The target was a DUF6883 domain-containing protein from Acidobacteriota, possibly a single domain of it: MKLPNGDKAIVDLAKLLDYCLNPQHPRGRNKARVFASIGIQRAEAEYLRYALLVAAREGEAEPGGATAYGQRYTIDFGLARPSRTVRIRSSWIVRNGEELPRLTSCYVL

The starting binder was a 116-residue nanobody: EVKLVESGGGLVQPGGSLRLSCAASGSISSFLLMGWYRQTPGKQRDLVADIFRSGRTYYGDSVKGRFTISRDNTKNTVYLQMNSLKPEDTAVYYCYGFDSSRGRYWGQGTQVTVSS

The two are predicted to dock like this:
């Protein structure tokens, strides 16, 4: 299925800078290390944000279970790099009382 | 619309050098990523090298140490310096760019032939 309102999806740059690409984050540092191995560090956060926005608009969303906070979705997409095409898993939520999906995390599979 | 135009291809002997240029018809400051693909007949395009707007560069394993990518935002041009060329580097080389709002752009390609 398509992500609801995926063309208006929210990717907060701070989520990328402070978590997904942060080599010092307690839960995110291994994700950041794998991103760095394919050339995506904090300085490339805008490029990753662009790729996530395209995935939110065009990708195939897998709905998860509803939570106390809202409806969750997963989108897997490919990202071409000089050494290989990598698969990225992105996680999204439409919070209760809101309409627009928000990125919660992403990592290289 | 932005156009990407490659130049600098040609015939060169093994061990020789070429410098490819990719001139944009507009500012490249909005391109988050630019790079070079190459294609031989009957095969898919291979991503050779790319450069982020941050200046960070990455290379395919077969060209690492021989090729150097750079970008000059004042000239709206991306370069690929190709040294120690081998017959296996023979291909059509395509410039590409990711624009922050308009997506991906491709050049028309320039032929590189490495032969004695």

The site combined two parts of the target. One ran from Ile38 to Glu58 and presented acidic Glu44 and Glu46 ahead of a helical surface formed by Tyr47, Tyr50 and Val54. The other was a strand and loop spanning Ala80, Arg81, Pro82 and Ser83.

The nanobody initially engaged both parts through CDR2, while CDR1 and CDR3 met the helix and its framework residue Leu47 lay against target Arg81 and Pro82. Residues are numbered sequentially along each chain, without an antibody numbering scheme. All structures and binding outcomes here were computed, and none was measured.

## Step 1: Phe52 to Ser

The predicted change in binding for mutating the binder's phenylalanine 52 to serine was a large decrease. This CDR2 ring had rested against target Glu44, Tyr47 and Arg81, bridging both parts of the site. The variant could not be placed reliably, perhaps because serine left that space unfilled.

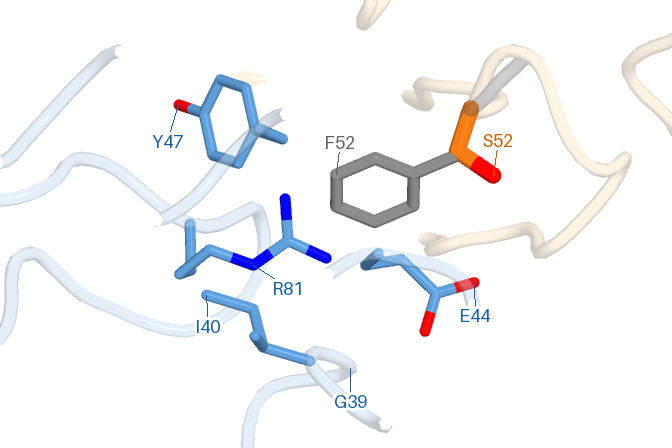
Phenylalanine 52 (gray) to serine (orange), overlaid on the earlier pose, with target residues including Glu44, Tyr47 and Arg81 in blue. Dashes in these pictures mark polar contacts in a single prediction; the discussion ignores those that don't recur across predictions.

## Step 2: Arg56 to Ser

With arginine 56 mutated to serine in CDR2, the complex was predicted to be far looser than with the best design so far. Arginine had formed a salt bridge with target Glu44 and lain along Gly39 and Gln41. Serine offered neither the charge nor the reach, and no dependable pose emerged.

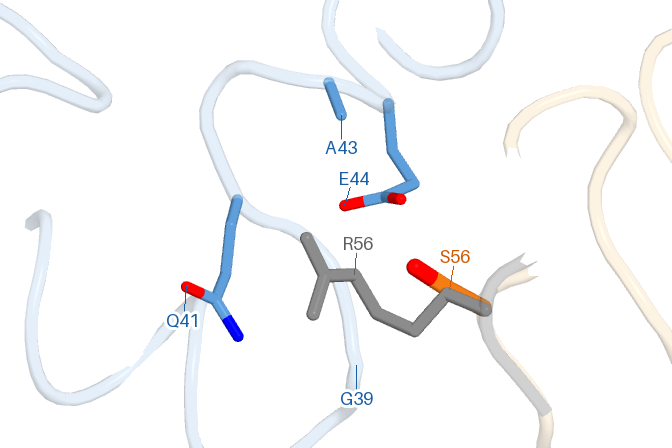
Arginine 56 to serine, overlaid on the earlier pose beside target Gly39, Gln41 and Glu44.

## Step 3: Arg56 to Gln

Modeling suggested that, upon mutation of arginine 56 to glutamine, the binder lost much of its affinity. Its placement was again uncertain. Glutamine is longer than serine and can form hydrogen bonds, but it is also neutral, which pointed to a need for the salt bridge with target Glu44.

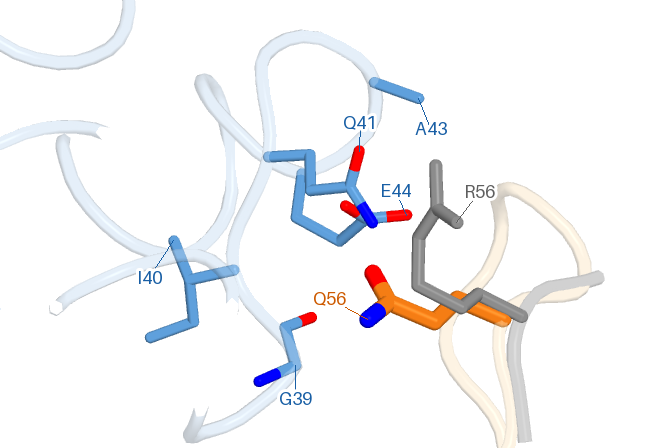
Arginine 56 to glutamine, superimposed on the earlier pose near target Gly39, Gln41 and Glu44.

## Step 4: Phe52 to Met

For phenylalanine 52 to methionine, the computed effect was a steep drop in binding. The variant had no trustworthy pose. Hydrophobicity alone apparently could not replace a flat, rigid ring among target Glu44, Tyr47 and Arg81.

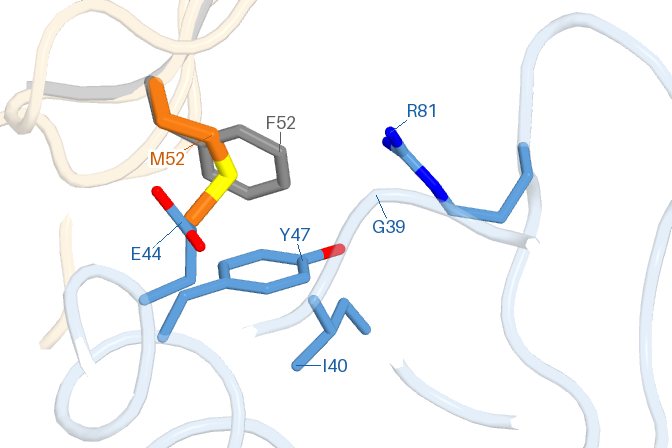
Phenylalanine 52 to methionine, laid onto the earlier pose among target Glu44, Tyr47 and Arg81.

## Step 5: Asp50 to Ser

The binder bearing aspartate 50 to serine was expected to form a much looser complex. This CDR2 aspartate had made a salt bridge with target Arg81 and touched Pro82. No reliable arrangement was found for the variant, plausibly because serine could not balance the arginine's charge.

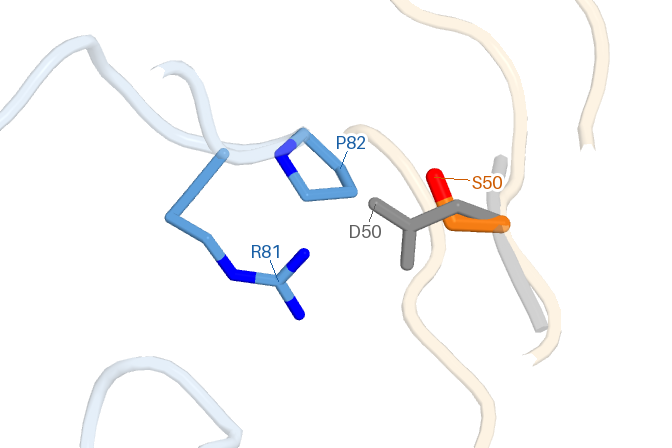
Aspartate 50 to serine, overlaid on the earlier pose with target Arg81 and Pro82.

## Step 6: Leu33 to Phe

Modeling indicated that mutating leucine 33 to phenylalanine cost the binder a great deal of affinity. The CDR1 leucine had packed against target Tyr47. A larger ring may have crowded that spot, although the variant's pose was too uncertain to establish a clash.

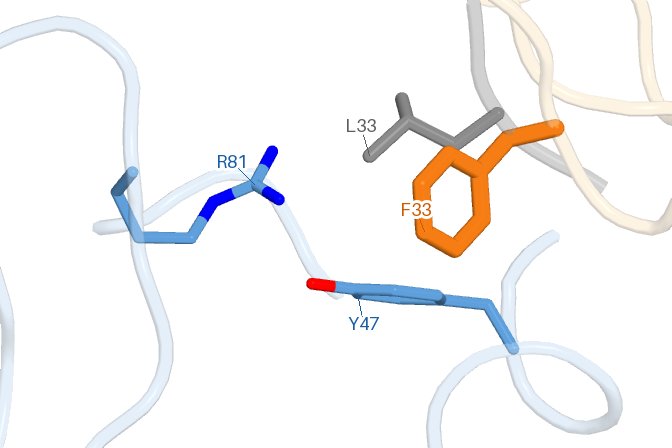
Leucine 33 to phenylalanine, with target Tyr47 and Arg81.

## Step 7: Asp50 to Phe

The predicted result of aspartate 50 to phenylalanine was a large decrease in binding, with no convincing pose. The mutation removed the charged partner of target Arg81 and added bulk near Pro82. Since small serine had also fared badly, the missing charge was the simplest shared explanation.

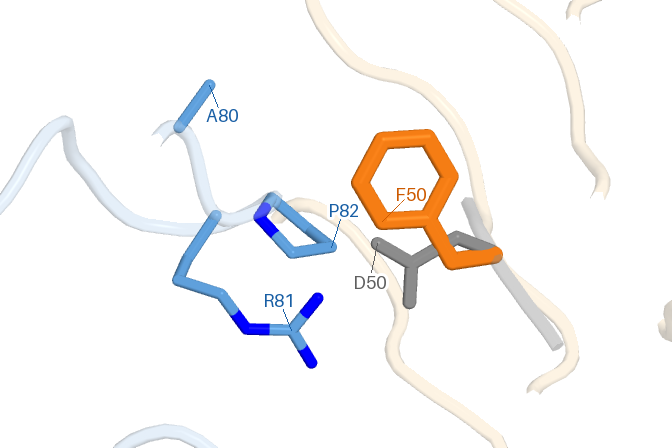
Aspartate 50 to phenylalanine, superimposed on the earlier pose beside target Ala80, Arg81 and Pro82.

## Step 8: Phe52 to Tyr

With phenylalanine 52 mutated to tyrosine, the modeled complex was far looser and its geometry uncertain. Tyrosine kept the ring and added only a hydroxyl, suggesting that the space by target Glu44, Tyr47 and Arg81 could not accommodate the extra length or polarity. The starting sequence remained the best design so far.

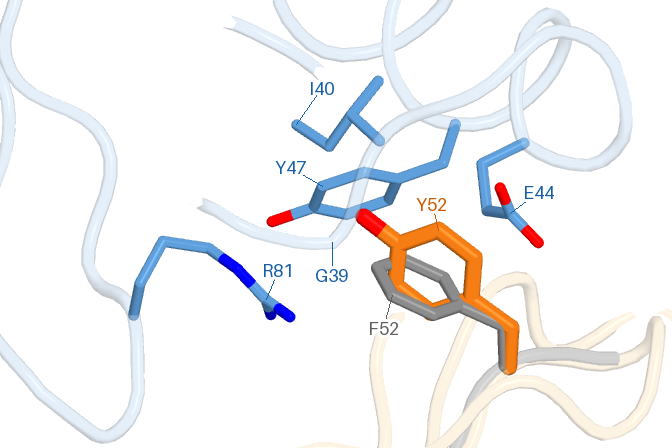
Phenylalanine 52 to tyrosine, laid onto the earlier pose near target Glu44, Tyr47 and Arg81.

## Step 9: Tyr58 to Met

Modeling suggested that, upon mutation of tyrosine 58 to methionine in CDR2, the binder gained affinity. Tyrosine had contacted target Ile38, Gly39 and Pro82, and methionine kept Ile38 and Pro82. With no new contact to explain the gain, one possibility was that a flexible, nonpolar chain fitted these hydrophobic residues better. Met58 was carried forward.

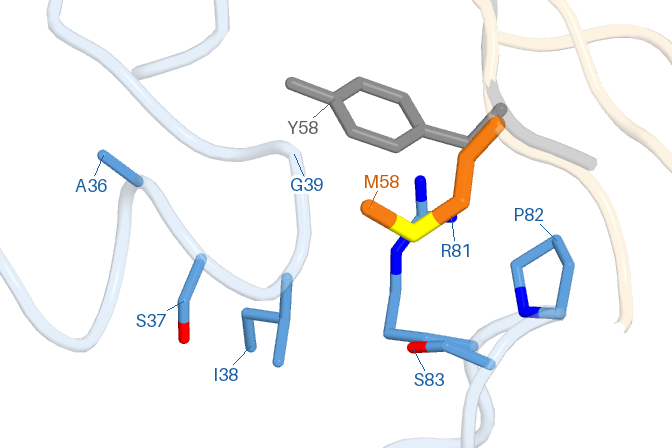
Tyrosine 58 to methionine, with target Ile38, Gly39 and Pro82.

## Step 10: Met58 to Val

For methionine 58 to valine, predicted binding fell sharply. The variant could not be positioned with confidence. Valine is hydrophobic too, but short and branched near the backbone, so it may have been unable to span target Ile38 and Pro82.

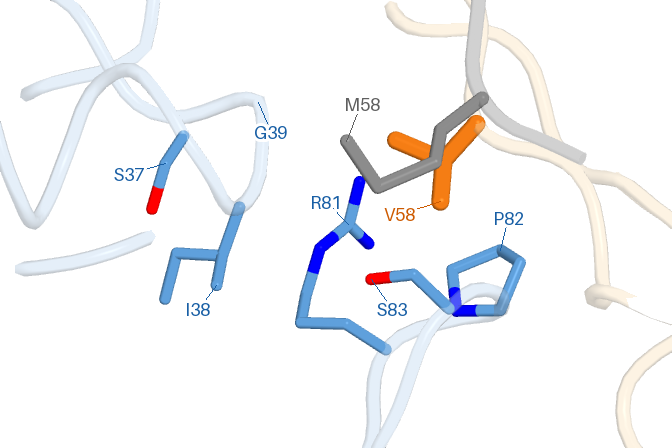
Methionine 58 to valine, overlaid on the earlier pose by target Ile38, Gly39 and Pro82.

## Step 11: Gly103 to Gln

The binder bearing glycine 103 to glutamine in CDR3 was predicted to form a tighter complex than the best design so far. Neither residue touched the target consistently, but contacts appeared elsewhere: binder Leu32 and Arg102 met target Tyr50, and binder Phe98 reached target Val54. Replacing a flexible glycine may have settled the loop against the helix. Gln103 was kept alongside Met58.

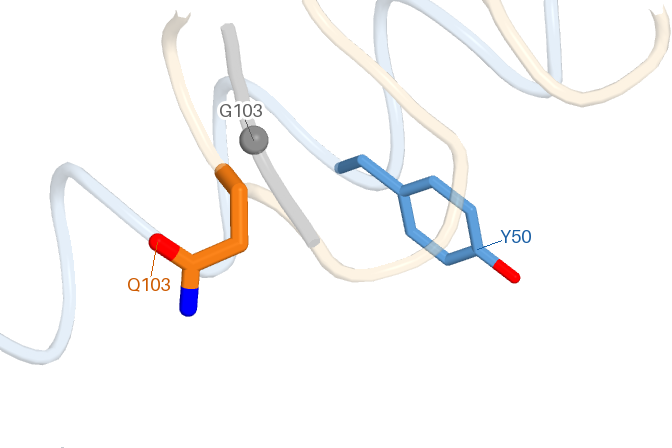
Glycine 103 to glutamine, with target Tyr50.

## Step 12: Phe98 to Thr

Modeling indicated that, after mutation of phenylalanine 98 to threonine, the binder retained about the same affinity. The CDR3 ring had covered target Tyr47, Tyr50 and Val54, whereas threonine met only Tyr50. Binder Ser100 also lost its contact with target Tyr50, as did binder Arg102 with target Val54. The thinner interface did not explain the unchanged outcome, and Phe98 stayed.

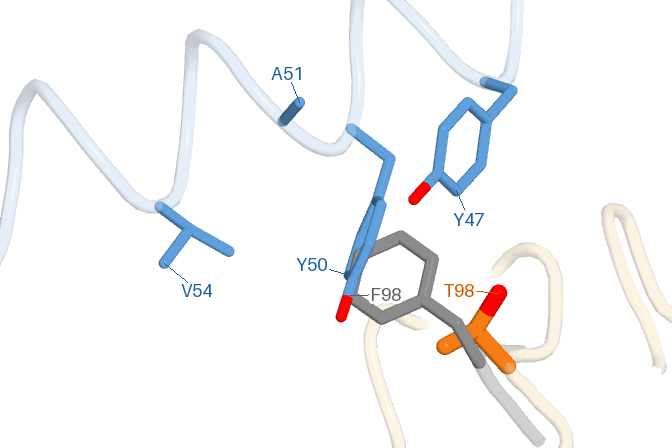
Phenylalanine 98 to threonine, with target Tyr47, Tyr50 and Val54.

## Step 13: Phe98 to Ile

The computed change in binding for phenylalanine 98 to isoleucine was a large decrease. No reliable pose showed what became of the contacts with target Tyr47, Tyr50 and Val54. Threonine is likewise branched and lacks a ring, yet had been tolerated, so neither feature alone accounted for this result.

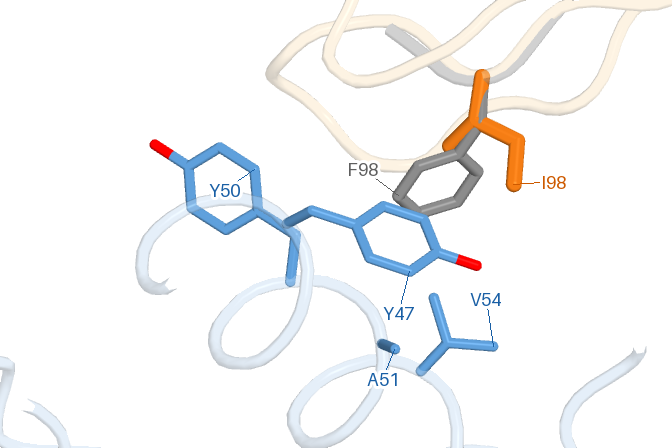
Phenylalanine 98 to isoleucine, superimposed on the earlier pose beside target Tyr47, Tyr50 and Val54.

## Step 14: Arg53 to Lys

With arginine 53 mutated to lysine in CDR2, the complex was expected to be tighter. Arginine had formed a salt bridge with target Glu46, which lysine only grazed. That bridge therefore seemed dispensable, though the contacts gave no reason for the improvement. Lys53 joined Met58 and Gln103 in the best design so far.

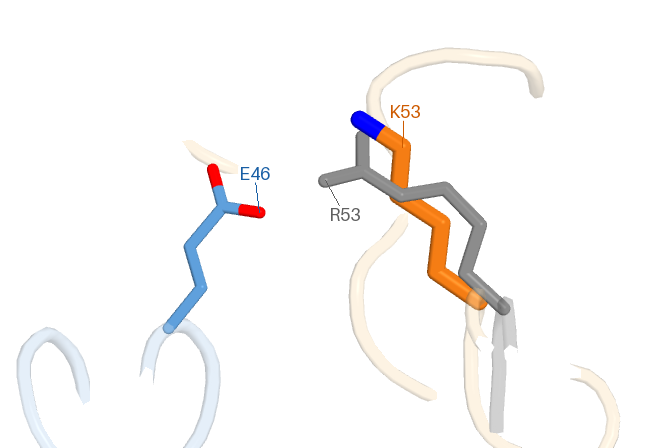
Arginine 53 to lysine, with target Glu46.

## Step 15: Ser101 to Tyr

Modeling suggested that, upon mutation of serine 101 to tyrosine, the binder lost affinity. This CDR3 serine had brushed target Tyr50. The new tyrosine found no lasting partner, and neighboring binder Ser100 lost its own contact with target Tyr50, so the bulky ring may have shifted the loop.

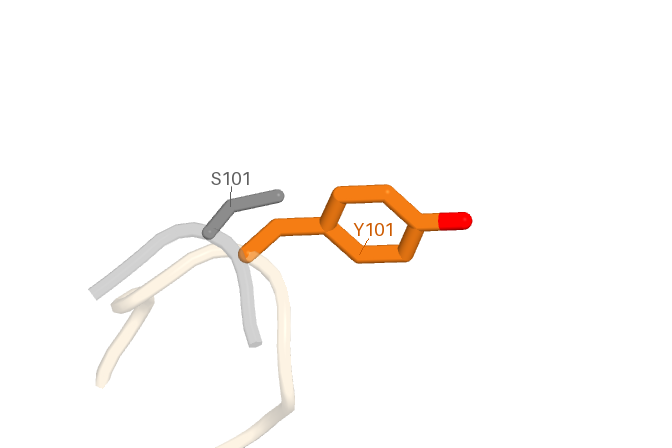
Serine 101 to tyrosine, with no target residue near enough to be drawn.

## Step 16: Asp50 to Gln

For aspartate 50 to glutamine, the prediction was a severe decline in binding, without a dependable pose. Glutamine could in principle hydrogen bond to target Arg81, but could not preserve the salt bridge. Small, aromatic and amide replacements now all pointed to a need for negative charge.

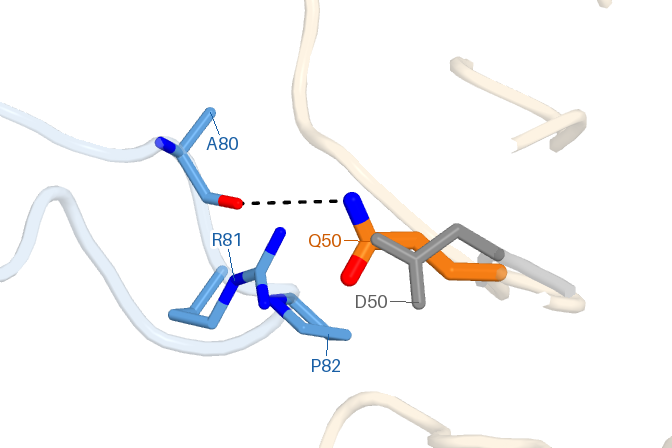
Aspartate 50 to glutamine, with target Ala80, Arg81 and Pro82.

## Step 17: Tyr59 to Leu

The binder bearing tyrosine 59 to leucine was predicted to bind about as tightly as the best design so far. This CDR2 tyrosine had only skimmed target Pro82 and Ser83, and leucine stayed in marginal contact with Pro82. The position appeared peripheral, and the mutation was not kept.

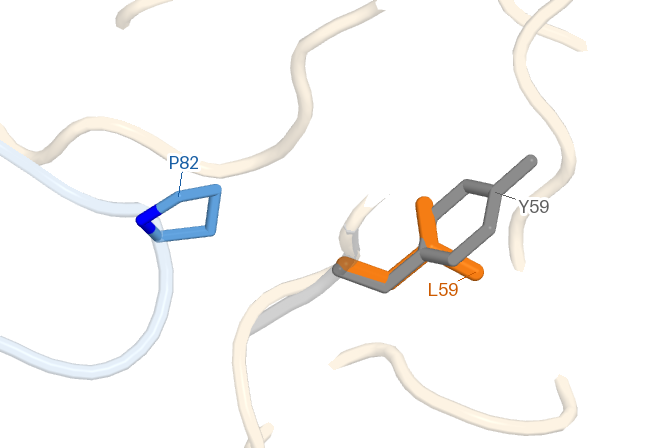
Tyrosine 59 to leucine, with target Pro82.

## Step 18: Arg56 to Lys

Modeling indicated that mutating arginine 56 to lysine lowered affinity. Lysine preserved the salt bridge with target Glu44 and the contact with Gly39, while a hydrogen bond replaced the packing against Gln41. The penalty was milder than for the neutral replacements tried earlier, suggesting that charge mattered and that arginine's broad, flat end added a better fit.

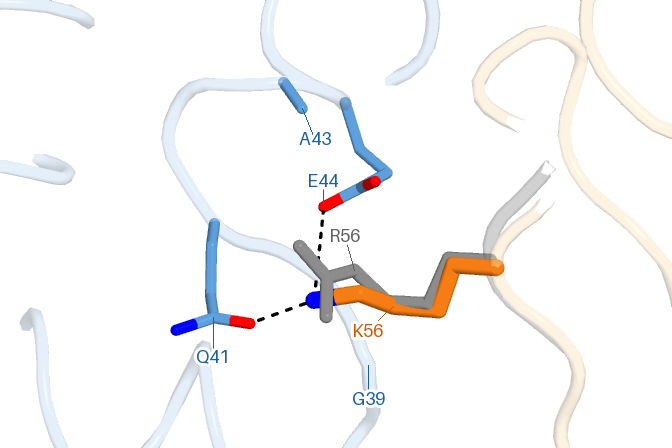
Arginine 56 to lysine, with target Gly39, Gln41 and Glu44.

## Step 19: Met58 to Tyr

The predicted change in binding for methionine 58 to tyrosine was a large decrease. Methionine by then lay against target Ile38, Gly39 and Pro82, and the restored tyrosine kept only the latter two. Losing Ile38 may have contributed, but tyrosine had reached it in the starting design, so its fit probably depended on the other mutations.

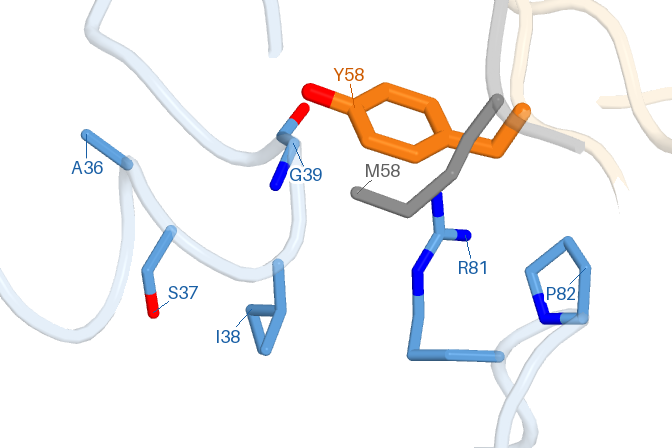
Methionine 58 to tyrosine, with target Ile38, Gly39 and Pro82.

## The resulting design

The best design overall combined tyrosine 58 to methionine, glycine 103 to glutamine and arginine 53 to lysine: EVKLVESGGGLVQPGGSLRLSCAASGSISSFLLMGWYRQTPGKQRDLVADIFKSGRTMYGDSVKGRFTISRDNTKNTVYLQMNSLKPEDTAVYYCYGFDSSRQRYWGQGTQVTVSS

It was predicted to bind far better than the starting nanobody, and its interface was modeled with confidence.

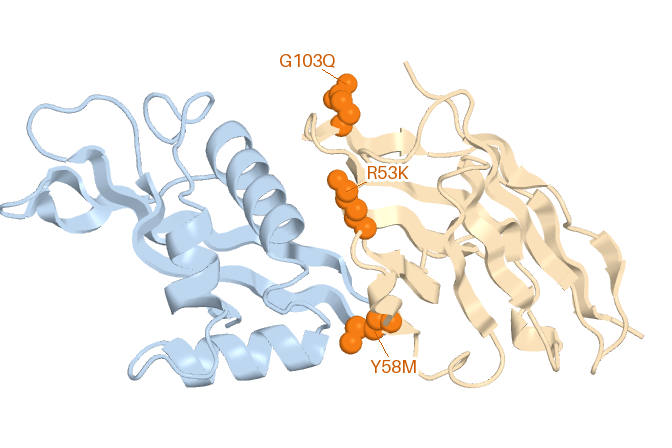
The final complex, with the target in pale blue, the binder in pale orange and the binder's Lys53, Met58 and Gln103 side chains as orange spheres.

## What this target wants

The predictions favored a CDR2 core of two salt bridges and a ring: binder Asp50 paired with target Arg81, binder Arg56 paired with target Glu44, and binder Phe52 set against both of those target residues and Tyr47. Around it, they preferred a long, flexible, nonpolar methionine at binder position 58 for target Ile38 and Pro82, and leucine over phenylalanine at binder position 33 for target Tyr47.

They also favored lysine at binder position 53 and glutamine at 103, although neither made much direct contact. Binder Leu32, Phe98, Ser100 and Arg102 covered the helix around target Tyr50, and binder Leu47 covered target Ala80 to Pro82. Of these binder residues only Phe98 was varied, and it tolerated threonine but not isoleucine. Binder Arg102 also sat near target Arg57, a possible repulsion that went untested.

The binder changes to avoid, on these predictions, were neutral residues at 50 or 56, even lysine at 56, replacements for Phe52 as close as tyrosine, valine or tyrosine at 58, and added aromatic bulk at 33 or 101.